A phenylalanine on an exposed loop is the landmark of this site: a broad aromatic face, flanked by valine and methionine, that a binder can cover with nonpolar side chains. It belongs to an NAD(P)-binding domain-containing protein from Bacillariophyta, the diatoms. Every effect described here rests on how a structure prediction model rates the interface; the structures are computed as well, and nothing has been measured.

Target sequence: MTESTSSTATTTTTTTTTTTTLVVGATGATGRHVVKQLLERGQSVRAIARSERRMMDALGEGGSGGANAAAAAAEEEEEDGGGGNAEKFTNLSVIEATLLDMSDEELREHVDGCDAVVSCLGHNVTFGGMYGKPRKLVTKAAQRLCAAMIEDRKRRQQERRPEDEGKEMASPRPGKFILMGSDGVANPDGGDDVRPGKERVAIGMIRALVPPHRDNEGAAKFLHDMGSKQETSALEWCVVRPTDLIDGEVSKFDLFTKPQGSLFGGGVATRSNVAACMVDLILKDELWEEWKFKMPTLINAVE

Starting binder, 70 residues: DDDYYRWPDSDEAEERRRRELRRKLYEQAMRNGGYYSRRETIRRMLRRFLGGSVDNDDDLNDLVEFFMAL

In silico complex, binder last:
Amino acid sequence: MTESTSSTATTTTTTTTTTTTLVVGATGATGRHVVKQLLERGQSVRAIARSERRMMDALGEGGSGGANAAAAAAEEEEEDGGGGNAEKFTNLSVIEATLLDMSDEELREHVDGCDAVVSCLGHNVTFGGMYGKPRKLVTKAAQRLCAAMIEDRKRRQQERRPEDEGKEMASPRPGKFILMGSDGVANPDGGDDVRPGKERVAIGMIRALVPPHRDNEGAAKFLHDMGSKQETSALEWCVVRPTDLIDGEVSKFDLFTKPQGSLFGGGVATRSNVAACMVDLILKDELWEEWKFKMPTLINAVE
Amino acid sequence: DDDYYRWPDSDEAEERRRRELRRKLYEQAMRNGGYYSRRETIRRMLRRFLGGSVDNDDDLNDLVEFFMAL
Repeated sequence: MTESTSSTATTTTTTTTTTTTLVVGATGATGRHVVKQLLERGQSVRAIARSERRMMDALGEGGSGGANAAAAAAEEEEEDGGGGNAEKFTNLSVIEATLLDMSDEELREHVDGCDAVVSCLGHNVTFGGMYGKPRKLVTKAAQRLCAAMIEDRKRRQQERRPEDEGKEMASPRPGKFILMGSDGVANPDGGDDVRPGKERVAIGMIRALVPPHRDNEGAAKFLHDMGSKQETSALEWCVVRPTDLIDGEVSKFDLFTKPQGSLFGGGVATRSNVAACMVDLILKDELWEEWKFKMPTLINAVE
Repeated sequence: DDDYYRWPDSDEAEERRRRELRRKLYEQAMRNGGYYSRRETIRRMLRRFLGGSVDNDDDLNDLVEFFMAL
């Protein structure tokens, strides 16, 4: 499947008012909210999914038939709008692939031109997914996606330099890489509070027995080591660390620089709020400037 | 502004919000009898550490029972 590019008749090549975001883990319970919310905000989305049908199903839950009630009265013949909300998603491009099976060239093509990349990847919580391959799904995806984003920015800069002959040129905006993490993963910068002994024992057991946790730790460490530096001109990142993740409607939420409360209790984070946070990190400069190169914990507001 | 994110007005406001959160979470736990069953504790821990891996609570059932047997 090839990416739909400037072939859209209405909004070719204009990047000043519409962002393009690549979403991996797009069919997951949180990733689908990210895709849906970006599309609702009029943004362009490229979704990597193993199955286009699953992507459409994830986006069509609760709404597939409602659009035709009024239209059916007027026209019935060739209007075959039952295609799983296809007409609602003109800004969506689904890339049917397994991310880690893509070549670097294929991945770069899909990252090329994106303003942001969101990773909502996670291991399946089956024994096969927990203990089988790939062991470093989240970490390797982050590494490859960030590399592709950096290469994209270098190419944009090189193409300008030779052609522009020393004119005053604004550097391309840095790409935004946003990772969905977990507040069970400590920020590698050492700024999180020291946990009580019982929690440290629990974390040690999880690290030993639950390989996906080590993968999540590895992804956070990779981003931290890659750069929290102000000199990073090609790529900026943020790790959103939700608390206890549940389903629910969008609502008010708080962000904190470090985990709050006990691992054995504490607040919740709705998947829709995690997505709303990620979407706002992409679309609202003030929020991005506050949280870039940080690992905020997200908690639904407590009444 | 229609932000769902609650911007703190100041560093003091953020610290007050942190203290209120901790107090409310503590009160909520005390109203619920003070703790969860061992099974529910394991489920909440796994859900928290697996983050984006958990699409549905029922997906954790086998893993919870594995840890219960330890």

The landmark is the target's Phe127, with Val125 and Met130 beside it. Nearby, target residues Ile206, Val210, His213 and Leu263 form a second, largely nonpolar patch. Further along, the target's strand residues Asp254 and Phe256 put a negative charge next to another aromatic ring, and Asp244 adds a second acidic spot.

The starting binder meets this surface with three helices and the loops around them. Its N-terminal loop runs along the target's Phe253, helix 1 covers Phe256, helix 2 sits over the Ile206 and Leu263 patch, and helix 3 faces Phe127.

## Design 1: positions 7 residues apart and more, 48, 49, 55 and 66

Four mutations arrive together: arginine 48 to serine, phenylalanine 49 to valine, aspartate 55 to glutamine, and phenylalanine 66 to leucine. In helix 2, the binder's Arg48 forms a salt bridge with the target's Asp183 and also packs on Leu263, while Phe49 packs on Gly184, Ile203, Ile206, His213 and Leu263. In the loop after it, Asp55 hydrogen-bonds to the backbone of Ala29. Phe66, in helix 3, packs on Phe127.

The binder with these four mutations is a stronger predicted hit than the parent sequence, and it becomes the new parent.

Ser48 now hydrogen-bonds to the backbone of target Asp244, and its own backbone pairs with Asp183 and Gly184. Val49 keeps most of the nonpolar contacts, giving up Ile203. Gln55 holds the bond to Ala29, and Leu66 still covers Phe127. Smaller side chains in helix 2 may simply fit better here, but the four changes cannot be separated.

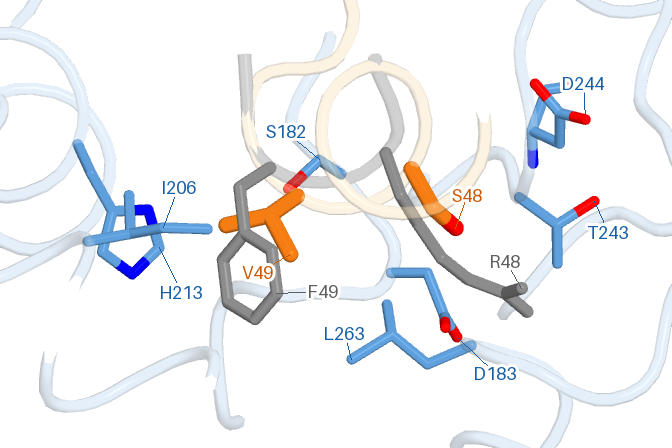
Close-up of arginine 48 to serine and phenylalanine 49 to valine, with old side chains in gray, new ones in orange, and target residues including Ser182, Asp183, His213 and Leu263 in blue. Only one of the repeated predictions is pictured each time, with dashes for its possible hydrogen bonds; some don't hold up in repeat predictions, and the text doesn't count them.

## Design 2: positions 3, 49, 53 and 56

The mutations are aspartate 3 to glutamate, valine 49 to alanine, serine 53 to aspartate, and asparagine 56 to serine. Asp3, in the N-terminal loop, forms a salt bridge with the target's Lys284. Val49 sits in the patch around Ile206 and Leu263. Ser53, in the loop after helix 2, packs on Gly122 and His123 and hydrogen-bonds to the backbone of His123. Asn56 has no steady partner.

Engagement of the target by this variant is predicted to wane sharply, so the parent sequence stays as it is.

Glu3 loses the salt bridge and only grazes Lys252. Ala49 no longer reaches Gly184 or Leu263. Asp53 turns to Gly28, Ala29 and Thr30, with new hydrogen bonds to the last two. The lost salt bridge and the thinner nonpolar contact probably both hurt, but the whole binder also shifts, so no single mutation can be blamed.

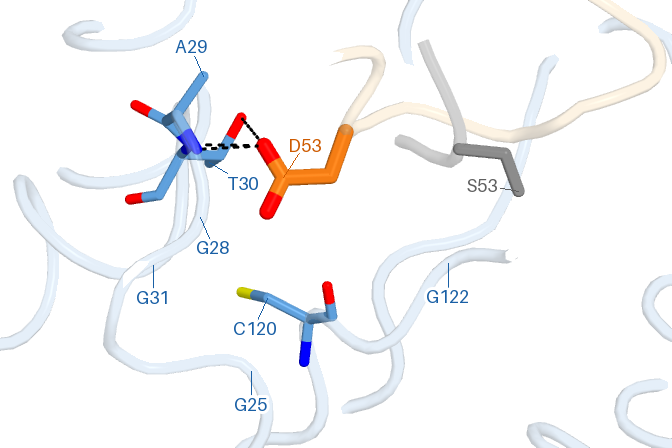
Close-up of serine 53 to aspartate, with target residues including Gly28, Ala29, Thr30 and Gly122.

## Design 3: positions 7 and 52

Here tryptophan 7 becomes threonine and glycine 52 becomes proline. Trp7, in the N-terminal loop, packs on the target's Glu286. Gly52, just past helix 2, makes only marginal contact with Gly122, Met180, Gly181 and Leu245.

The complex between the target and this variant is modelled to bind more tightly than the parent sequence does. Both mutations are carried forward.

Thr7 now packs on target residues Leu255 and Trp291, and Pro52 packs on Met180. Proline offers nonpolar surface where glycine has no side chain, which plausibly helps against a methionine, though the pair was tried only together.

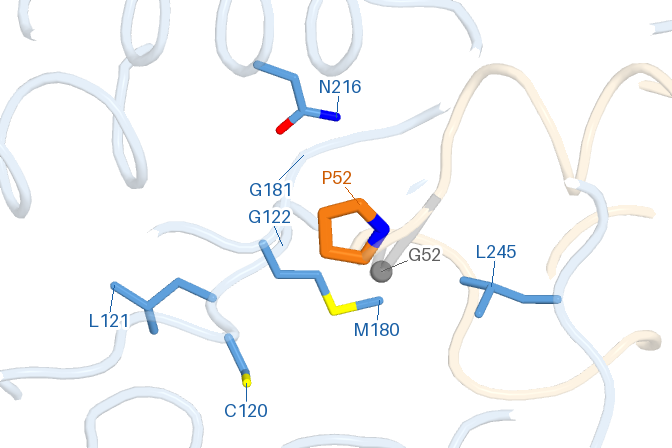
Close-up of glycine 52 to proline, with target residues including Gly122, Met180, Gly181 and Leu245.

## Design 4: position 53

A single mutation, serine 53 to methionine, replaces a small polar side chain that packs on the target's Gly122 and hydrogen-bonds to the backbone of His123.

Relative to the parent sequence, the mutation seems, in the model, to leave complex formation with the target unaffected. It is not carried forward.

Met53 packs on Gly122, His123, Val125 and Pro212, but the hydrogen bond is gone. The added nonpolar contact probably offsets that loss.

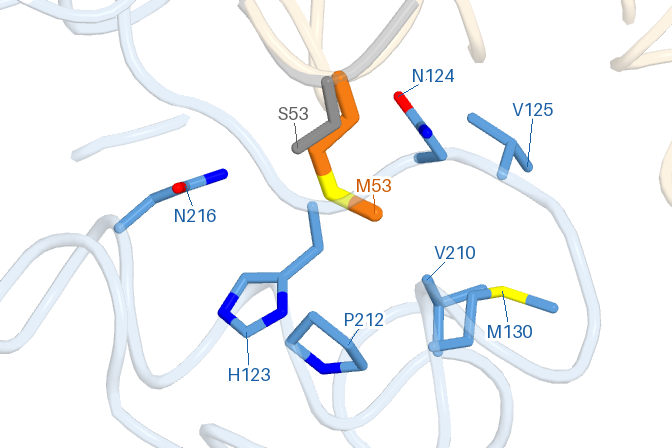
Close-up of serine 53 to methionine, with target residues including His123, Val125, Met130 and Pro212.

## Design 5: position 17

Arginine 17 to methionine is another single mutation. The residue lies in helix 1, where in the current parent Arg17 packs on the target's Phe256.

Predicted binding improves with this mutation, and the methionine is carried forward.

Met17 packs on both Asp254 and Phe256. An uncharged, nonpolar side chain probably suits the aromatic ring better than arginine does. The binder's Arg6 remains available to answer the charge of Asp254.

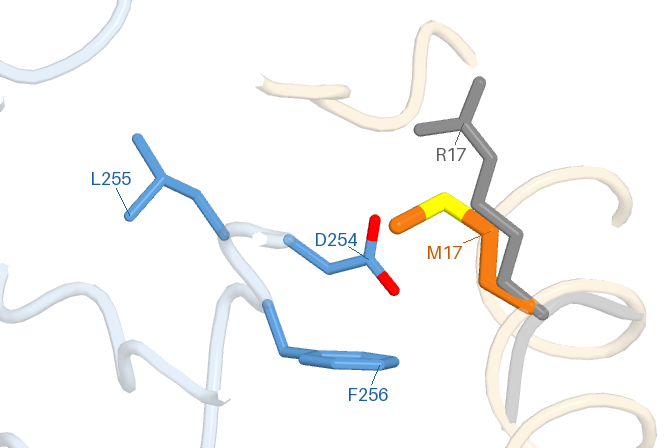
Close-up of arginine 17 to methionine, with target residues Asp254, Leu255 and Phe256.

## Design 6: positions 14, 22, 53 and 62

Four mutations are combined: glutamate 14 to methionine, arginine 22 to serine, serine 53 to leucine, and aspartate 62 to tryptophan. In helix 1, Glu14 packs on the target's Phe256 and Thr257 and hydrogen-bonds to both the backbone and the side chain of Thr257, while Arg22 hydrogen-bonds to the backbone of Gln260. Ser53 holds the backbone of His123. Asp62, in helix 3, packs on Phe127.

Per the model, this combination probably impairs recognition of the target, and the parent sequence is kept.

Met14 retains only Phe256, and Ser22 touches nothing steadily. Leu53 packs on His123, Val125, Met130 and Pro212, and Trp62 reaches Thr126 and Met130 while hydrogen-bonding to the backbone of Val125. The likely cost is the polar contact lost from helix 1, which the added nonpolar surface does not repay, though the share of each mutation is unknown.

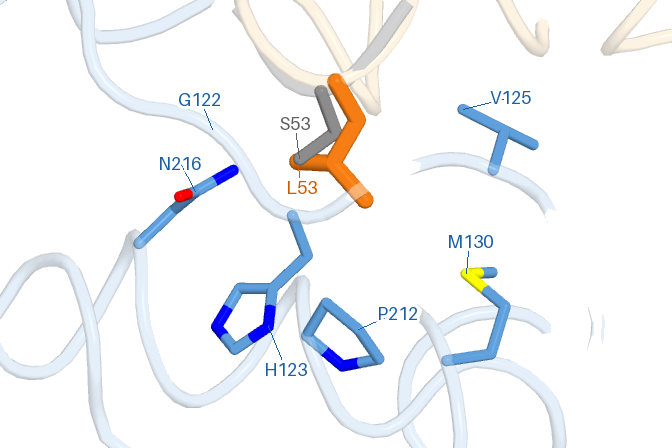
Close-up of serine 53 to leucine, with target residues including His123, Val125, Met130 and Pro212.

## Design 7: positions 24, 52, 55 and 63

The mutations are lysine 24 to tyrosine, proline 52 to serine, glutamine 55 to leucine, and leucine 63 to glutamate. Lys24, in helix 1, packs on the target's Val302. Pro52 packs on Met180, and Gln55 hydrogen-bonds to the backbone of Ala29. Leu63, in helix 3, packs on Phe127 and Val210.

This binder is a far weaker predicted hit than the parent sequence, which stands.

Tyr24 moves to Lys198, Glu199, Ala202 and Phe264. Ser52 packs on Cys120 instead of Met180, Leu55 loses its hydrogen bond, and Glu63 keeps only Met130. A negative charge facing a nonpolar patch is a plausible part of the problem, but the binder shifts as a whole and Tyr4 loses its hold on Phe253, so the causes stay mixed.

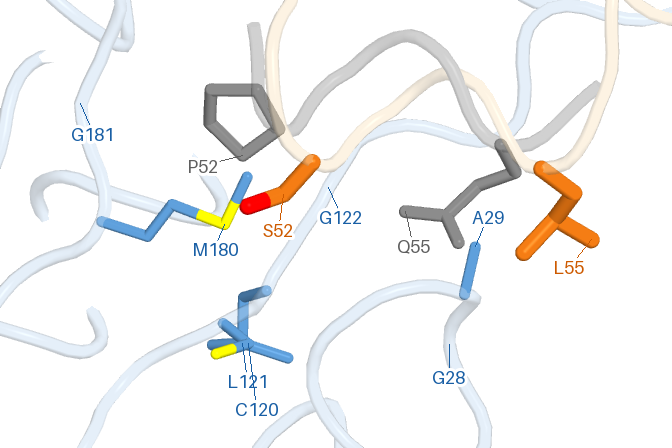
Close-up of proline 52 to serine and glutamine 55 to leucine, with target residues including Gly28, Ala29, Cys120 and Met180.

## Design 8: positions 21 and 51

Leucine 21 becomes asparagine and glycine 51 becomes serine. Leu21, in helix 1, packs on the target's Phe256, Gln260 and Ile299. Gly51, beside the end of helix 2, has only light contact with Met180, Gly181, Ser182 and Leu245.

Engagement of the target by this variant is predicted to wane, and neither mutation is kept.

Asn21 hydrogen-bonds to Asp254 and packs on Val302, while Ser51 hydrogen-bonds to the backbone of Gly181 and packs on Leu245. The new polar contacts probably do not make up for the nonpolar cover lost over Phe256 and Ile299.

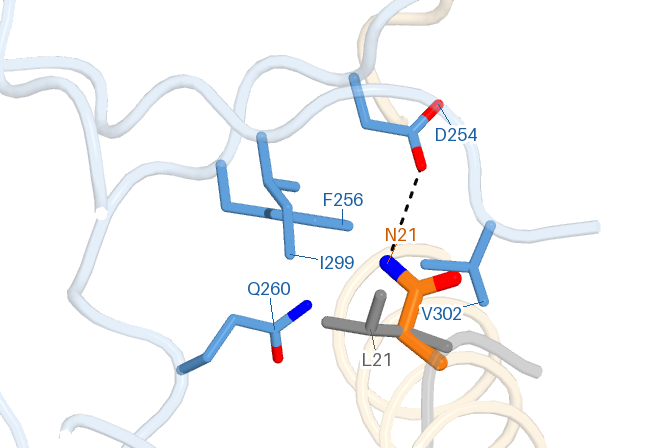
Close-up of leucine 21 to asparagine, with target residues including Asp254, Phe256, Gln260 and Ile299.

## Design 9: positions 46 and 63

Two leucines change: leucine 46 to tyrosine and leucine 63 to lysine. Leu46, in helix 2, packs on the target's Ile206. Leu63, in helix 3, packs on Phe127 and Val210.

The complex with this variant is modelled to bind less tightly than the parent sequence does, and the parent is unchanged.

Tyr46 packs on Val210 instead. Lys63 hydrogen-bonds to the backbone of Val125 and packs on Met130, leaving Phe127 uncovered by this position. A charged side chain is probably a poor match for that nonpolar surface, although the tyrosine may contribute.

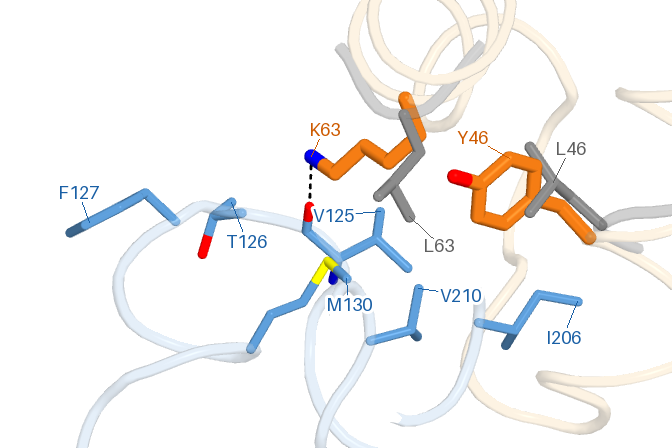
Close-up of leucine 63 to lysine and leucine 46 to tyrosine, with target residues including Val125, Phe127, Ile206 and Val210.

## Design 10: position 4

Tyrosine 4 to arginine is tried alone. In the N-terminal loop, Tyr4 pairs backbone to backbone with the target's Phe253, packs on Phe253 and Ala276, and hydrogen-bonds to Asp280.

Relative to the parent sequence, this mutation seems, by prediction, to leave complex formation unaffected. Tyrosine stays.

Arg4 keeps the backbone pairing and the packing on Phe253, adds Val250, and gives up Ala276 and Asp280. The retained contacts with Phe253 may be what matters most here.

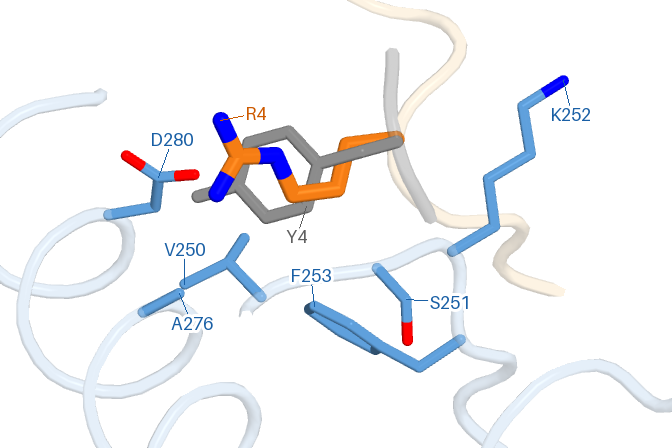
Close-up of tyrosine 4 to arginine, with target residues including Val250, Phe253, Ala276 and Asp280.

## Design 11: position 49

Valine 49 to isoleucine adds a little bulk in helix 2. Val49 packs on the target's Gly184, Ile206, His213 and Leu263, and its backbone hydrogen-bonds to Ser182.

Predicted binding holds, and valine remains in the parent sequence.

Ile49 packs on Ala202, Ile203, Ile206, His213 and Leu263, loses Gly184, and makes backbone hydrogen bonds to Ser182 and His213. The two side chains are similar in size and both nonpolar, which probably explains the even result.

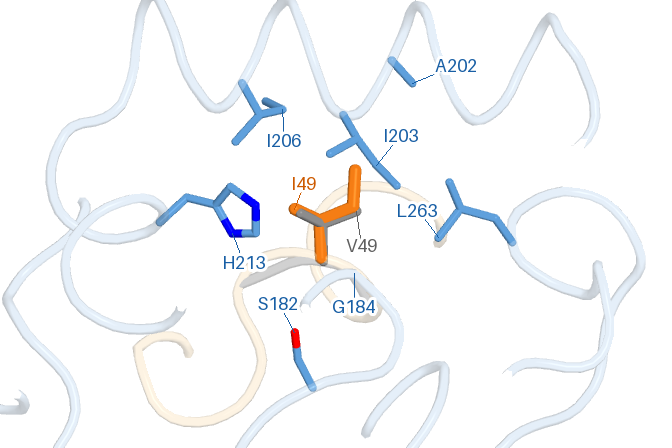
Close-up of valine 49 to isoleucine, with target residues including Ser182, Ile203, Ile206 and Leu263.

## Design 12: position 50

Leucine 50 to phenylalanine puts a ring near the end of helix 2. Leu50 packs on the target's Val210 and His213, and its backbone hydrogen-bonds to Asn216.

Per the model, the mutation probably impairs recognition of the target. Leucine is retained.

Phe50 packs on Val125, Met130, Val210 and Pro212, but loses His213 and the bond to Asn216. The contact list does not settle the matter, since more nonpolar partners come with a poorer result; the ring may be too large for this spot.

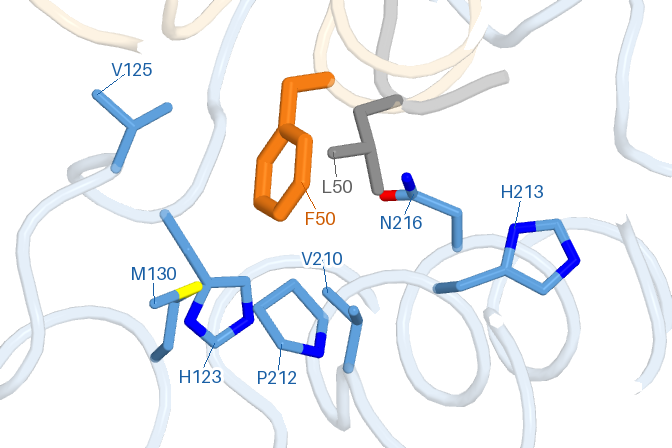
Close-up of leucine 50 to phenylalanine, with target residues including Val125, Val210, His213 and Asn216.

## Design 13: positions 14 and 62

Glutamate 14 becomes alanine and aspartate 62 becomes tyrosine. Glu14 packs on the target's Phe256 and Thr257 and hydrogen-bonds to Thr257, while Asp62 packs on Phe127.

The binder with this pair is a weaker predicted hit than the parent sequence, which carries on unaltered.

Ala14 makes no steady contact, and Tyr62 only brushes Met130. Alanine's short nonpolar side chain cannot replace the hydrogen bonds to Thr257, which is probably part of the loss.

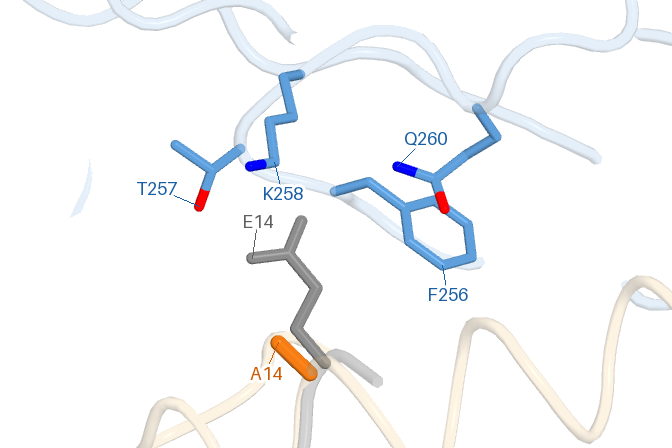
Close-up of glutamate 14 to alanine, with target residues including Phe256, Thr257 and Gln260.

## Design 14: positions 17 and 52

Methionine 17 to arginine and proline 52 to glycine restore the starting residues at both positions. Met17 packs on the target's Asp254 and Phe256, and Pro52 packs on Met180.

Engagement of the target by this variant is predicted to wane, and both mutations are dropped.

Arg17 forms a salt bridge with Asp254 and still packs on Phe256, while Gly52 barely reaches Met180 and Leu245. The salt bridge evidently does not repay what is lost, perhaps because glycine has no side chain to cover Met180.

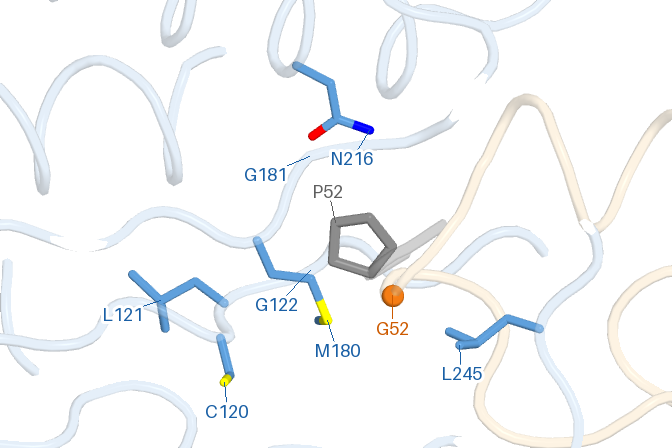
Close-up of proline 52 to glycine, with target residues including Gly122, Met180, Gly181 and Leu245.

## The best design

The best design is the parent sequence as it stands after arginine 17 to methionine. It carries seven mutations from the start: threonine 7, methionine 17, serine 48, valine 49, proline 52, glutamine 55 and leucine 66. It is predicted to be a far stronger binder than the starting design.

Final binder: DDDYYRTPDSDEAEERMRRELRRKLYEQAMRNGGYYSRRETIRRMLRSVLGPSVQNDDDLNDLVELFMAL

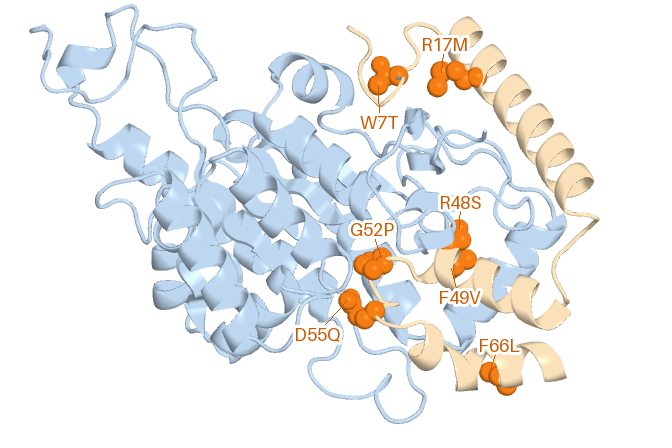
The whole final complex, with the target in pale blue, the binder in pale orange, and the side chains that differ from the start as orange spheres.

## What this target wants from a binder

The predictions favor nonpolar side chains of moderate size across helices 2 and 3. At position 49, valine and isoleucine do equally well, while alanine appears only in a much weaker combination. Position 50 favors leucine over phenylalanine, tested alone. At 63, leucine covers the target's Phe127 and Val210; glutamate and lysine both come in weaker combinations, so a charge there looks unwise but is not proven harmful by itself.

On helix 1, position 17 favors methionine over arginine against Phe256, the clearest single gain. Leucine 21 covers the same ring, and its one polar replacement comes in a weaker pair. Glutamate 14 is worth keeping for its hydrogen bonds to Thr257, as both nonpolar replacements sit in weaker combinations.

In the loops, proline 52 is favored over glycine and serine against Met180, though never tested alone. Position 53 accepts serine or methionine, and position 4 accepts tyrosine or arginine while the backbone pairing with Phe253 survives. Aspartate 3, with its salt bridge to Lys284, is a sensible residue to hold, as are arginines 44 and 47, which meet the target's Asp244 but are untested.

What to avoid, on these predictions, is trading nonpolar cover for a new polar contact, or assuming that a larger side chain with more neighbors must bind better.